User: The target is actin-related protein 2/3 complex subunit 3 from Panagrolaimus, and the binder is a 64-residue minibinder.
Target sequence: MIYDKKYHSSFNDTDYPSIAQMMSLPFKNFYDVKNTNKDIIDEALGFYQQAMDADTYLIHGDADRTLIYLFLFITECCKCCLYAKDALTAWERLRLLVDEKILPIPGDVGFPFNAYYGRPKNAREKYFLRSYLMQLEQECIERFFMIVYKNTDDPREDWLSFGKQTFLGHHFKLNA
Starting binder sequence: MKKETIEKLIGIAEYMKKHLADYVPLYNEPFGAKLNPQSAKGKLIFKEFLDAVIETLEEMLEAL

Predicted starting complex, target first:
Amino acid sequence: MIYDKKYHSSFNDTDYPSIAQMMSLPFKNFYDVKNTNKDIIDEALGFYQQAMDADTYLIHGDADRTLIYLFLFITECCKCCLYAKDALTAWERLRLLVDEKILPIPGDVGFPFNAYYGRPKNAREKYFLRSYLMQLEQECIERFFMIVYKNTDDPREDWLSFGKQTFLGHHFKLNA
Amino acid sequence: MKKETIEKLIGIAEYMKKHLADYVPLYNEPFGAKLNPQSAKGKLIFKEFLDAVIETLEEMLEAL
């Protein structure tokens, strides 16, 4: 039985804008290399293993929806790296995941959690959302790779094993 | 902006949508993400950009 306070974004109470009820948060590394504060990607990577063990996740706000998207994506990263022969192969697969694979976004047919998200209101929001999520993914794979491989060819198996299973967040609840 | 100019810009954007492989940029400029112009994903993102441009131009046209 898992709840609530350790797995929720510290950004839920901020006033950053949302698309599809998913908050669009800044990146610590995009514009300011001196910024050492955690961002939403650091939160997602920090919570990931515990979030994957949870049977139910209570959505407390729009930044939690950004976390959930990242949990889905990190699971895709684990799948890509599972059985990779070395770190270089894993990295090449992560690059292809970001650059080539069309993952559904909120509002798309096939996005697994459409019932818990809004959708882009118009063409401008759709373009922004997909573009934002691609950049989010690009930043994520760099940090994911450093966590899992740590400059070696020997990955953390406790992370990659999540690639063998479906993300358990199918049991989201919208109430806090 | 003149009605004729807006209509021409819409026509150009629609032409690019029909010929995506010729026009997909190497980067998605707002976020700096690399695009592969030969990939389905690069084409999708550029198509969605053009949809957003056309939507904006059509709103401008209706405001005249």
């Amino acid at each position: 039985m898992i709840y609530d306070k350790k797995y929720h974004s510290s950004f839920n109470d901020t006033d950053y804008p949302s698309i599809a009820q998913m908050m669009s948060l800044p990146f610590k590394n995009f514009y300011d290399v001196k910024n050492t504060n955690k961002d939403i990607i650091d939160e997602a990577l920090g919570f990931y293993q515990q979030a994957m063990d949870a049977d139910t996740y209570l959505i407390h706000g729009d930044a939690d929806r950004t976390l959930i998207y990242l949990f889905l994506f990190i699971t895709e990263c684990c799948k890509c790296c599972l059985y990779a022969k070395d770190a270089l192969t894993a990295w090449e697969r992560l690059r292809l995941l970001v650059d080539e694979k069309i993952l559904p976004i909120p509002g798309d047919v096939g996005f697994p959690f459409n019932a818990y998200y809004g959708r882009p209101k118009n063409a401008r929001e759709k373009y922004f959302l997909r573009s934002y999520l691609m950049q989010l993914e690009q930043e994520c794979i760099e940090r994911f790779f450093m966590i899992v491989y740590k400059n070696t060819d020997d990955p953390r198996e406790d992370w990659l094993s999540f690639g063998k299973q479906t993300f358990l967040g199918h049991h989201f609840k919208l109430n806090a | 902006m003149k009605k004729e100019t807006i209509e021409k810009l819409i026509g150009i954007a629609e032409y690019m949508k029909k010929h995506l492989a010729d026009y997909v940029p190497l980067y998605n400029e707002p976020f700096g993400a690399k695009l592969n112009p030969q990939s389905a994903k690069g084409k999708l993102i550029f198509k969605e950009f053009l949809d957003a441009v056309i939507e904006t131009l059509e709103e401008m046209l209706e405001a005249l």
Every effect on binding discussed here is a computed prediction, as are the structures; none of it was measured in a laboratory. The first step makes two substitutions in the binder, F31N on helix 2 and T56Q on helix 3. What happens?

Advisor: The pair is predicted to be harmful, so the starting design stays the current lead. The binder's Phe31 packs against Ser131, Tyr132 and Gln135 of the target, whereas Asn31 only grazes Ser131 and Gln135. Gln56 keeps the hydrogen bond that Thr56 makes to the target's Arg124. A small polar side chain offers less nonpolar surface than Phe, which may contribute, but the two substitutions aren't separated.

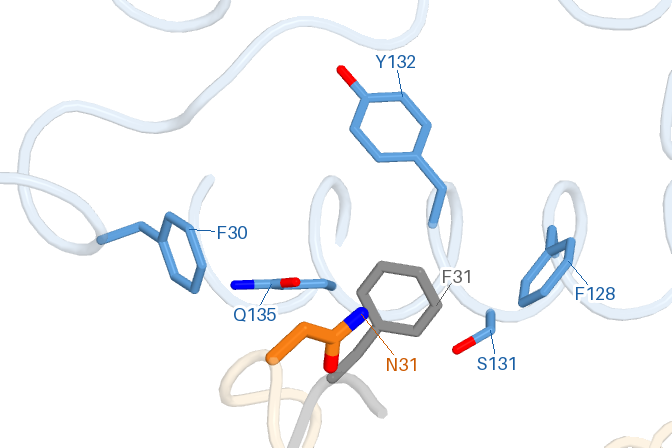
F31N on the binder, with old side chains gray, new ones orange and target residues blue, here including Ser131, Tyr132 and Gln135. Here and below, any dashes link polar atoms that lie close in one sampled model; the description keeps to bonds found in a majority of the models.

User: Next come E48W and A52Y, both on helix 3. How does the lead respond?

Advisor: The modelled interaction gets weaker, and neither substitution is kept. Glu48 packs on the target's Lys126, Tyr127 and Arg130 and forms a salt bridge with Arg130. Trp48 still packs on Tyr127 and Arg130, but the salt bridge is gone. Tyr52 actually touches more than Ala52 did, adding Ala123 and Tyr127 to Arg124. Perhaps two bulky aromatics are simply too large to fit well here.

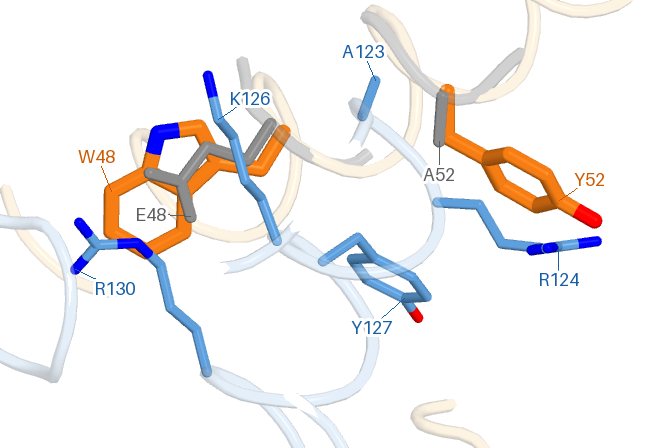
E48W and A52Y beside Arg124, Lys126, Tyr127 and Arg130 of the target.

User: The third step joins N28Q on helix 2 with L44V on helix 3. What is the effect?

Advisor: Together they are predicted to be harmless, with no real change, and the current lead stays as it was. Asn28 hydrogen-bonds to the target's Tyr127 and Ser131, and Gln28 holds no lasting contact. Val44 packs on Ile102 and Arg130 just as Leu44 does, plausibly because it is still nonpolar. Elsewhere, Ser39 of the binder gains a hydrogen bond to the backbone of the target's Asp99, while Phe31 loses its packing on Ser131 and Gln135.

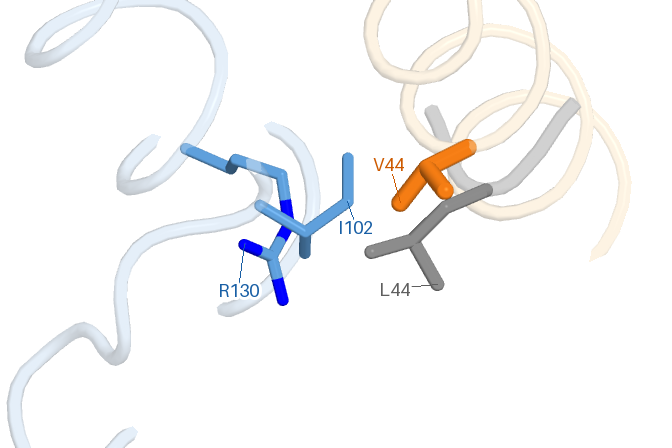
L44V beside the target's Ile102 and Arg130.

User: What about L35F, in the loop between helices 2 and 3, together with D51L on helix 3?

Advisor: Again the prediction barely moves, and the lead is unchanged. Leu35 only brushes the target's Met134, while Phe35 packs on it, as a larger nonpolar side chain might. Position 51 is at the edge of the contact area, and both Asp and Leu merely skim Ala123. Against the gain at 35, the binder's Ala33 loses Met134, and Asn36 and Lys41 both lose contact with Glu100.

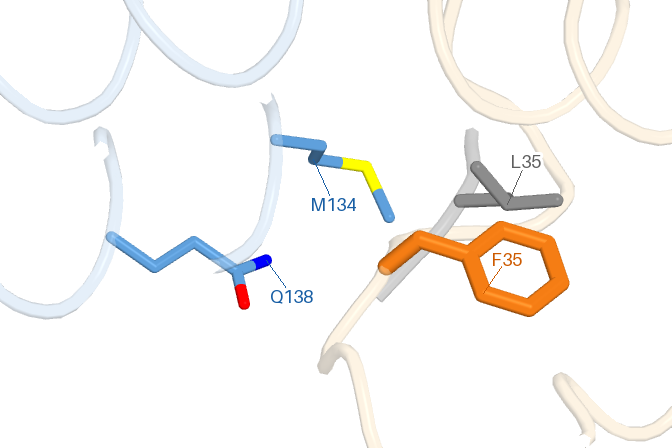
L35F near Met134 and Gln138 of the target.

User: The following step pairs A33S in that loop with I45L on helix 3. Does it help?

Advisor: Yes, the modelled interaction gets stronger, and the design carrying both becomes the current lead. Ile45 packs on the target's Arg130 alone; Leu45 packs on Tyr127, Arg130, Ser131 and Met134. Ser33 gives up the contact Ala33 had with Met134. Nearby, the binder's Lys34 gains salt bridges with Glu139 and Glu142, a natural match of opposite charges. The wider reach of Leu45 may help too, but the contributions can't be told apart.

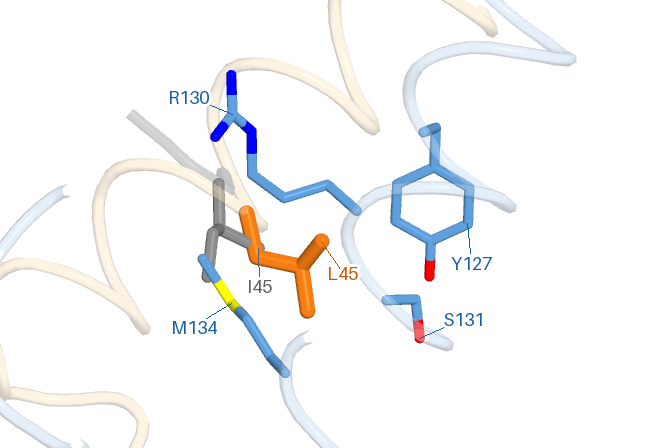
I45L beside Tyr127, Arg130, Ser131 and Met134 of the target.

User: From that new lead, L35N goes into the loop and F49L onto helix 3. What then?

Advisor: The pair is predicted to be harmless, and the lead carries on without it. Leu35 has only loose contacts, but Asn35 packs on the target's Met134 and hydrogen-bonds to Gln138 through both its side chain and its backbone. Leu49 continues to pack on Tyr127 as Phe49 does, so a nonpolar side chain may be enough there. One loss offsets this: Glu55 no longer hydrogen-bonds to the backbone of Arg124.

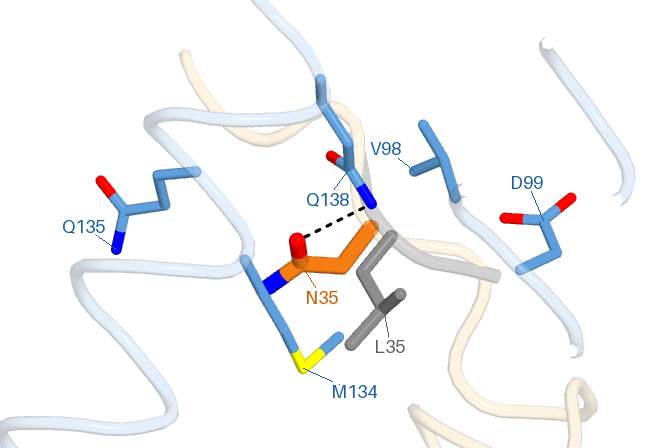
L35N near the target's Val98, Asp99, Met134, Gln135 and Gln138.

User: Now K18E on helix 1 and E48D on helix 3. How do they fare?

Advisor: They leave the prediction about where it was, and the current lead is retained. Residue 18 touches nothing on the target, either as Lys or as Glu. Asp48 keeps the salt bridge with Arg130, as its negative charge would allow, though it packs on Tyr127 instead of on Lys126 and Arg130.

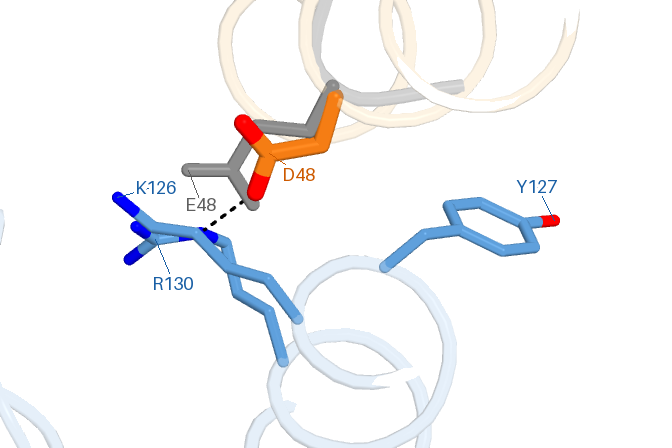
E48D beside Lys126, Tyr127 and Arg130 of the target.

User: The next step has V24I on helix 2 and L45I on helix 3, which returns position 45 to its original residue. What is the result?

Advisor: This combination is predicted to be helpful and becomes the current lead. The contacts don't fully explain why. Ile45 packs only on Met134, fewer neighbors than Leu45 has, and residue 24 makes no target contact before or after. Lys34 loses its salt bridges with Glu139 and Glu142. On the other side, the binder's Tyr27 now packs on and hydrogen-bonds to Tyr127, and Asn36 hydrogen-bonds to Glu100. Which substitution matters is unresolved.

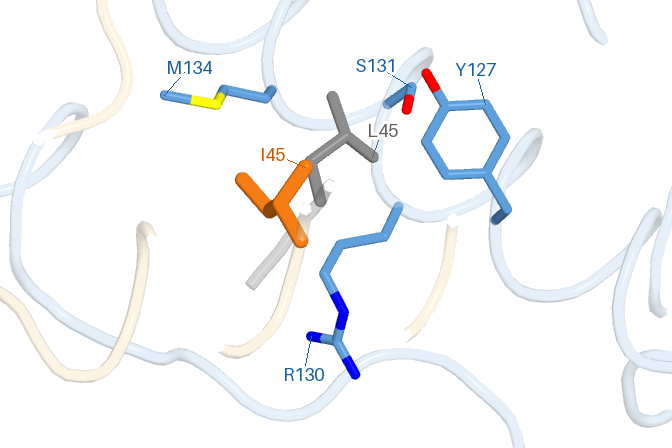
L45I beside the target's Tyr127, Arg130, Ser131 and Met134.

User: P30A and F31M, neighbors on helix 2, come next. What do they do?

Advisor: The modelled interaction gets stronger once more, and both are carried forward in the new lead. The contacts offer little explanation. In the previous lead neither Pro30 nor Phe31 touches the target; Ala30 doesn't either, and Met31 just grazes Tyr127. Tyr27 keeps its hydrogen bond to Tyr127 but loses its packing there.

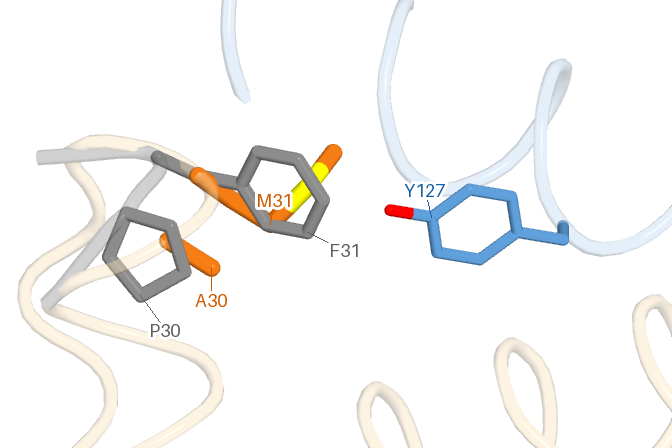
P30A and F31M near Tyr127 of the target.

User: F49L returns, this time with E55T, also on helix 3. What changes?

Advisor: The pair is predicted to be harmful and is dropped. Leu49 still packs on Tyr127, as it did in the harmless pairing with L35N. Glu55 is far busier: it packs on the target's Asn122 and Ala123, hydrogen-bonds to the backbone of Ala123 and Arg124, and forms a salt bridge with Arg124. Thr55 only skims Ala123 and Arg124. Losing the negative charge beside Arg124 is the likelier cause, though Lys41 also loses its salt bridge with Glu137.

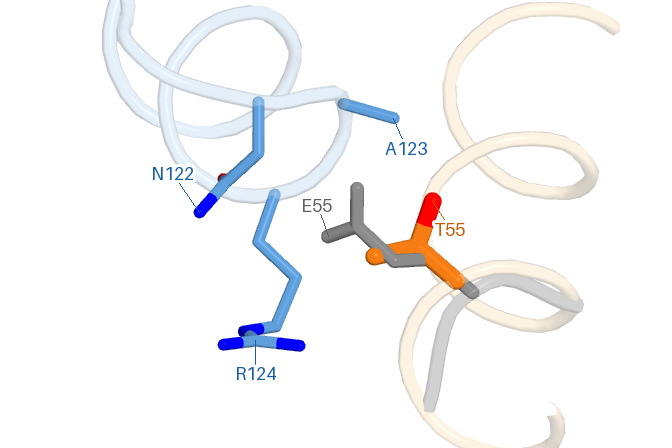
E55T beside Asn122, Ala123 and Arg124 of the target.

User: What if S39N, in the loop, is combined with K41R at the start of helix 3?

Advisor: The modelled interaction gets weaker, so the lead keeps Ser39 and Lys41. Lys41 hydrogen-bonds to the backbone of the target's Val98 and Lys101 and forms a salt bridge with Glu137. Arg41, equally positive, holds the salt bridge but loses the bond to Lys101. Asn39 bonds to the backbone of Asp99 rather than to Glu100, and Asn36 loses Glu100 as well. Fewer polar links to this stretch may explain the drop, with no way to divide the blame.

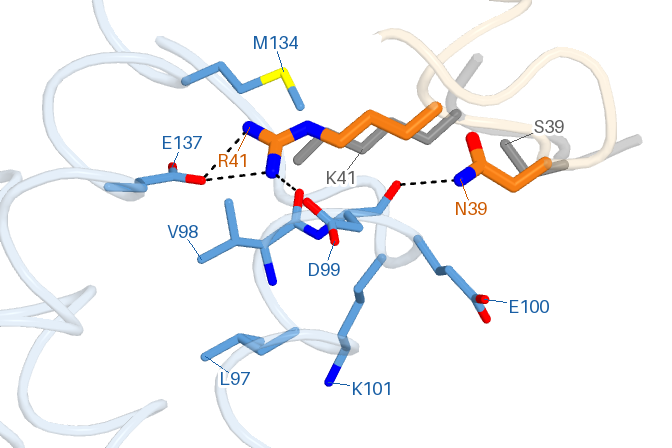
S39N and K41R near Val98, Asp99, Glu100, Lys101 and Glu137 of the target.

User: Then E48L and A52L, both on helix 3?

Advisor: No meaningful change is predicted, and the lead stands. Leu48 gives up the salt bridge with Arg130 but still packs on Lys126, Tyr127 and Arg130. Leu52 packs on Ala123, Arg124 and Tyr127, where Ala52 reaches only Arg124. Added nonpolar contact may make up for the lost charge pair.

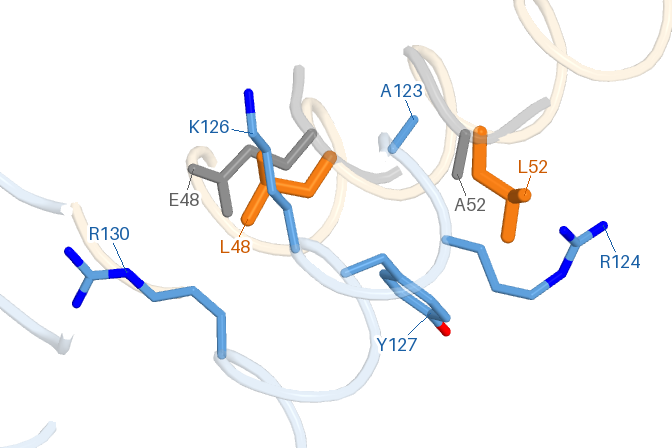
E48L and A52L beside the target's Ala123, Arg124, Lys126, Tyr127 and Arg130.

User: K18E comes back, now with S33A. Any effect?

Advisor: It is predicted to be harmless, neither gain nor loss, and the lead is kept. Neither position has a lasting target contact with either residue, which fits the flat result.

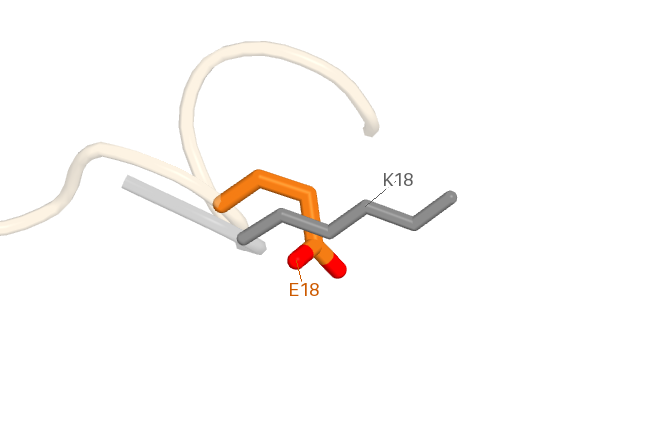
K18E on helix 1, with no target residue close enough to be drawn.

User: E48L is tried again, this time beside A52D. How does that compare?

Advisor: This version is predicted to be harmful, and the lead doesn't change. Leu48 packs as it did beside Leu52, so the comparison singles out residue 52: with Leu48 in place, Asp does worse than Leu. That happens even though Asp52 forms a salt bridge with Arg124. Glu55 loses its packing on Asn122 and its bond to the backbone of Arg124, perhaps because a second negative charge nearby disturbs it.

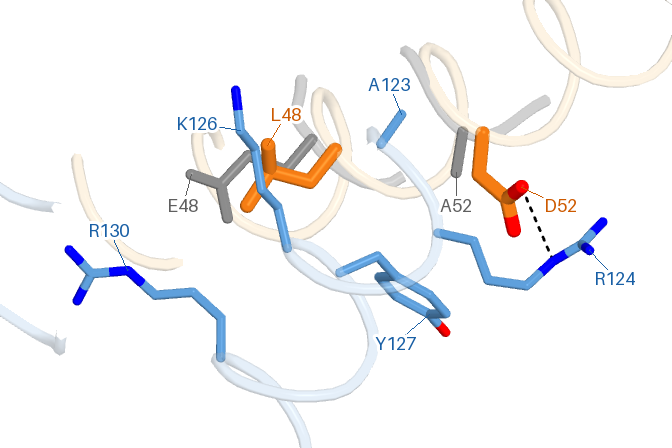
E48L and A52D beside Ala123, Arg124, Lys126, Tyr127 and Arg130 of the target.

User: And L44A with E55V, both on helix 3?

Advisor: The modelled interaction gets weaker, and the lead remains. Leu44 packs on Ile102 and Arg130, while the smaller Ala44 just touches Ile102. Val55 packs on Asn122 but has no charge to pair with Arg124. Either loss could matter, and they aren't tested apart.

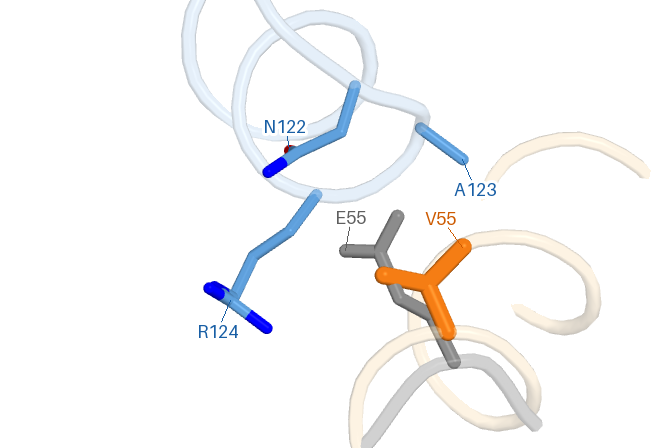
E55V beside the target's Asn122, Ala123 and Arg124.

User: What about K41Y with E59W, at opposite ends of helix 3?

Advisor: This pair is predicted to be severely harmful, a large drop, and the lead is untouched. Tyr41 packs on Asp99, Ile102, Arg130 and Met134, but the salt bridge with Glu137 and the bonds to the backbone of Val98 and Lys101 vanish. Trp59 has no steady contact, where Glu59 forms a salt bridge with Arg124. Two charge pairs disappear at once, a plausible reason, though the shares are unknown.

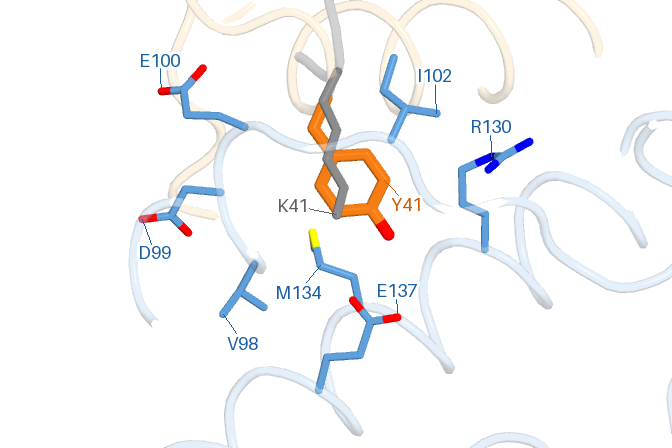
K41Y near Val98, Glu100, Ile102, Met134 and Glu137 of the target.

User: Which design ends up best?

Advisor: It is the lead set by P30A and F31M. Relative to the start it carries V24I, P30A, F31M and A33S, and its predicted binding is far better.
Final binder sequence: MKKETIEKLIGIAEYMKKHLADYIPLYNEAMGSKLNPQSAKGKLIFKEFLDAVIETLEEMLEAL

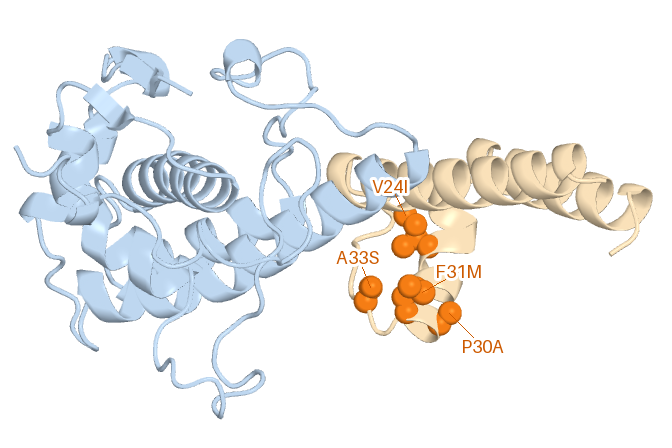
The whole final complex, target pale blue and binder pale orange, with the side chains that differ from the start as orange spheres.

User: So what does this target want from a binder?

Advisor: The predictions favor a helix 3 that matches charge at both ends and stays nonpolar between. Near its start, Lys41 suits Glu137 and the backbone of Val98 and Lys101; both replacements, Arg and Tyr, came in weaker pairs. Toward its end, Glu55 and Glu59 suit Arg124. Thr or Val at 55 and Trp at 59 also appeared only in weaker pairs, so the case for each acid is strong but not isolated.

Between them, position 44 favors a nonpolar side chain larger than Ala, with Leu or Val acceptable against Ile102 and Arg130. Position 45 accepts Ile or Leu, and 49 accepts Phe or Leu against Tyr127. Position 48 tolerates Glu, Asp or Leu, but Trp came in a weaker pair. At 52, Ala or Leu looks safe, while Asp is best avoided, at least beside Leu48.

In the loop, Ser39 and Asn36 offer polar contacts to Glu100, useful but not clearly essential. On helix 2, Met31 belongs to the best design and Asn31 to a weaker one, for reasons the contacts leave open.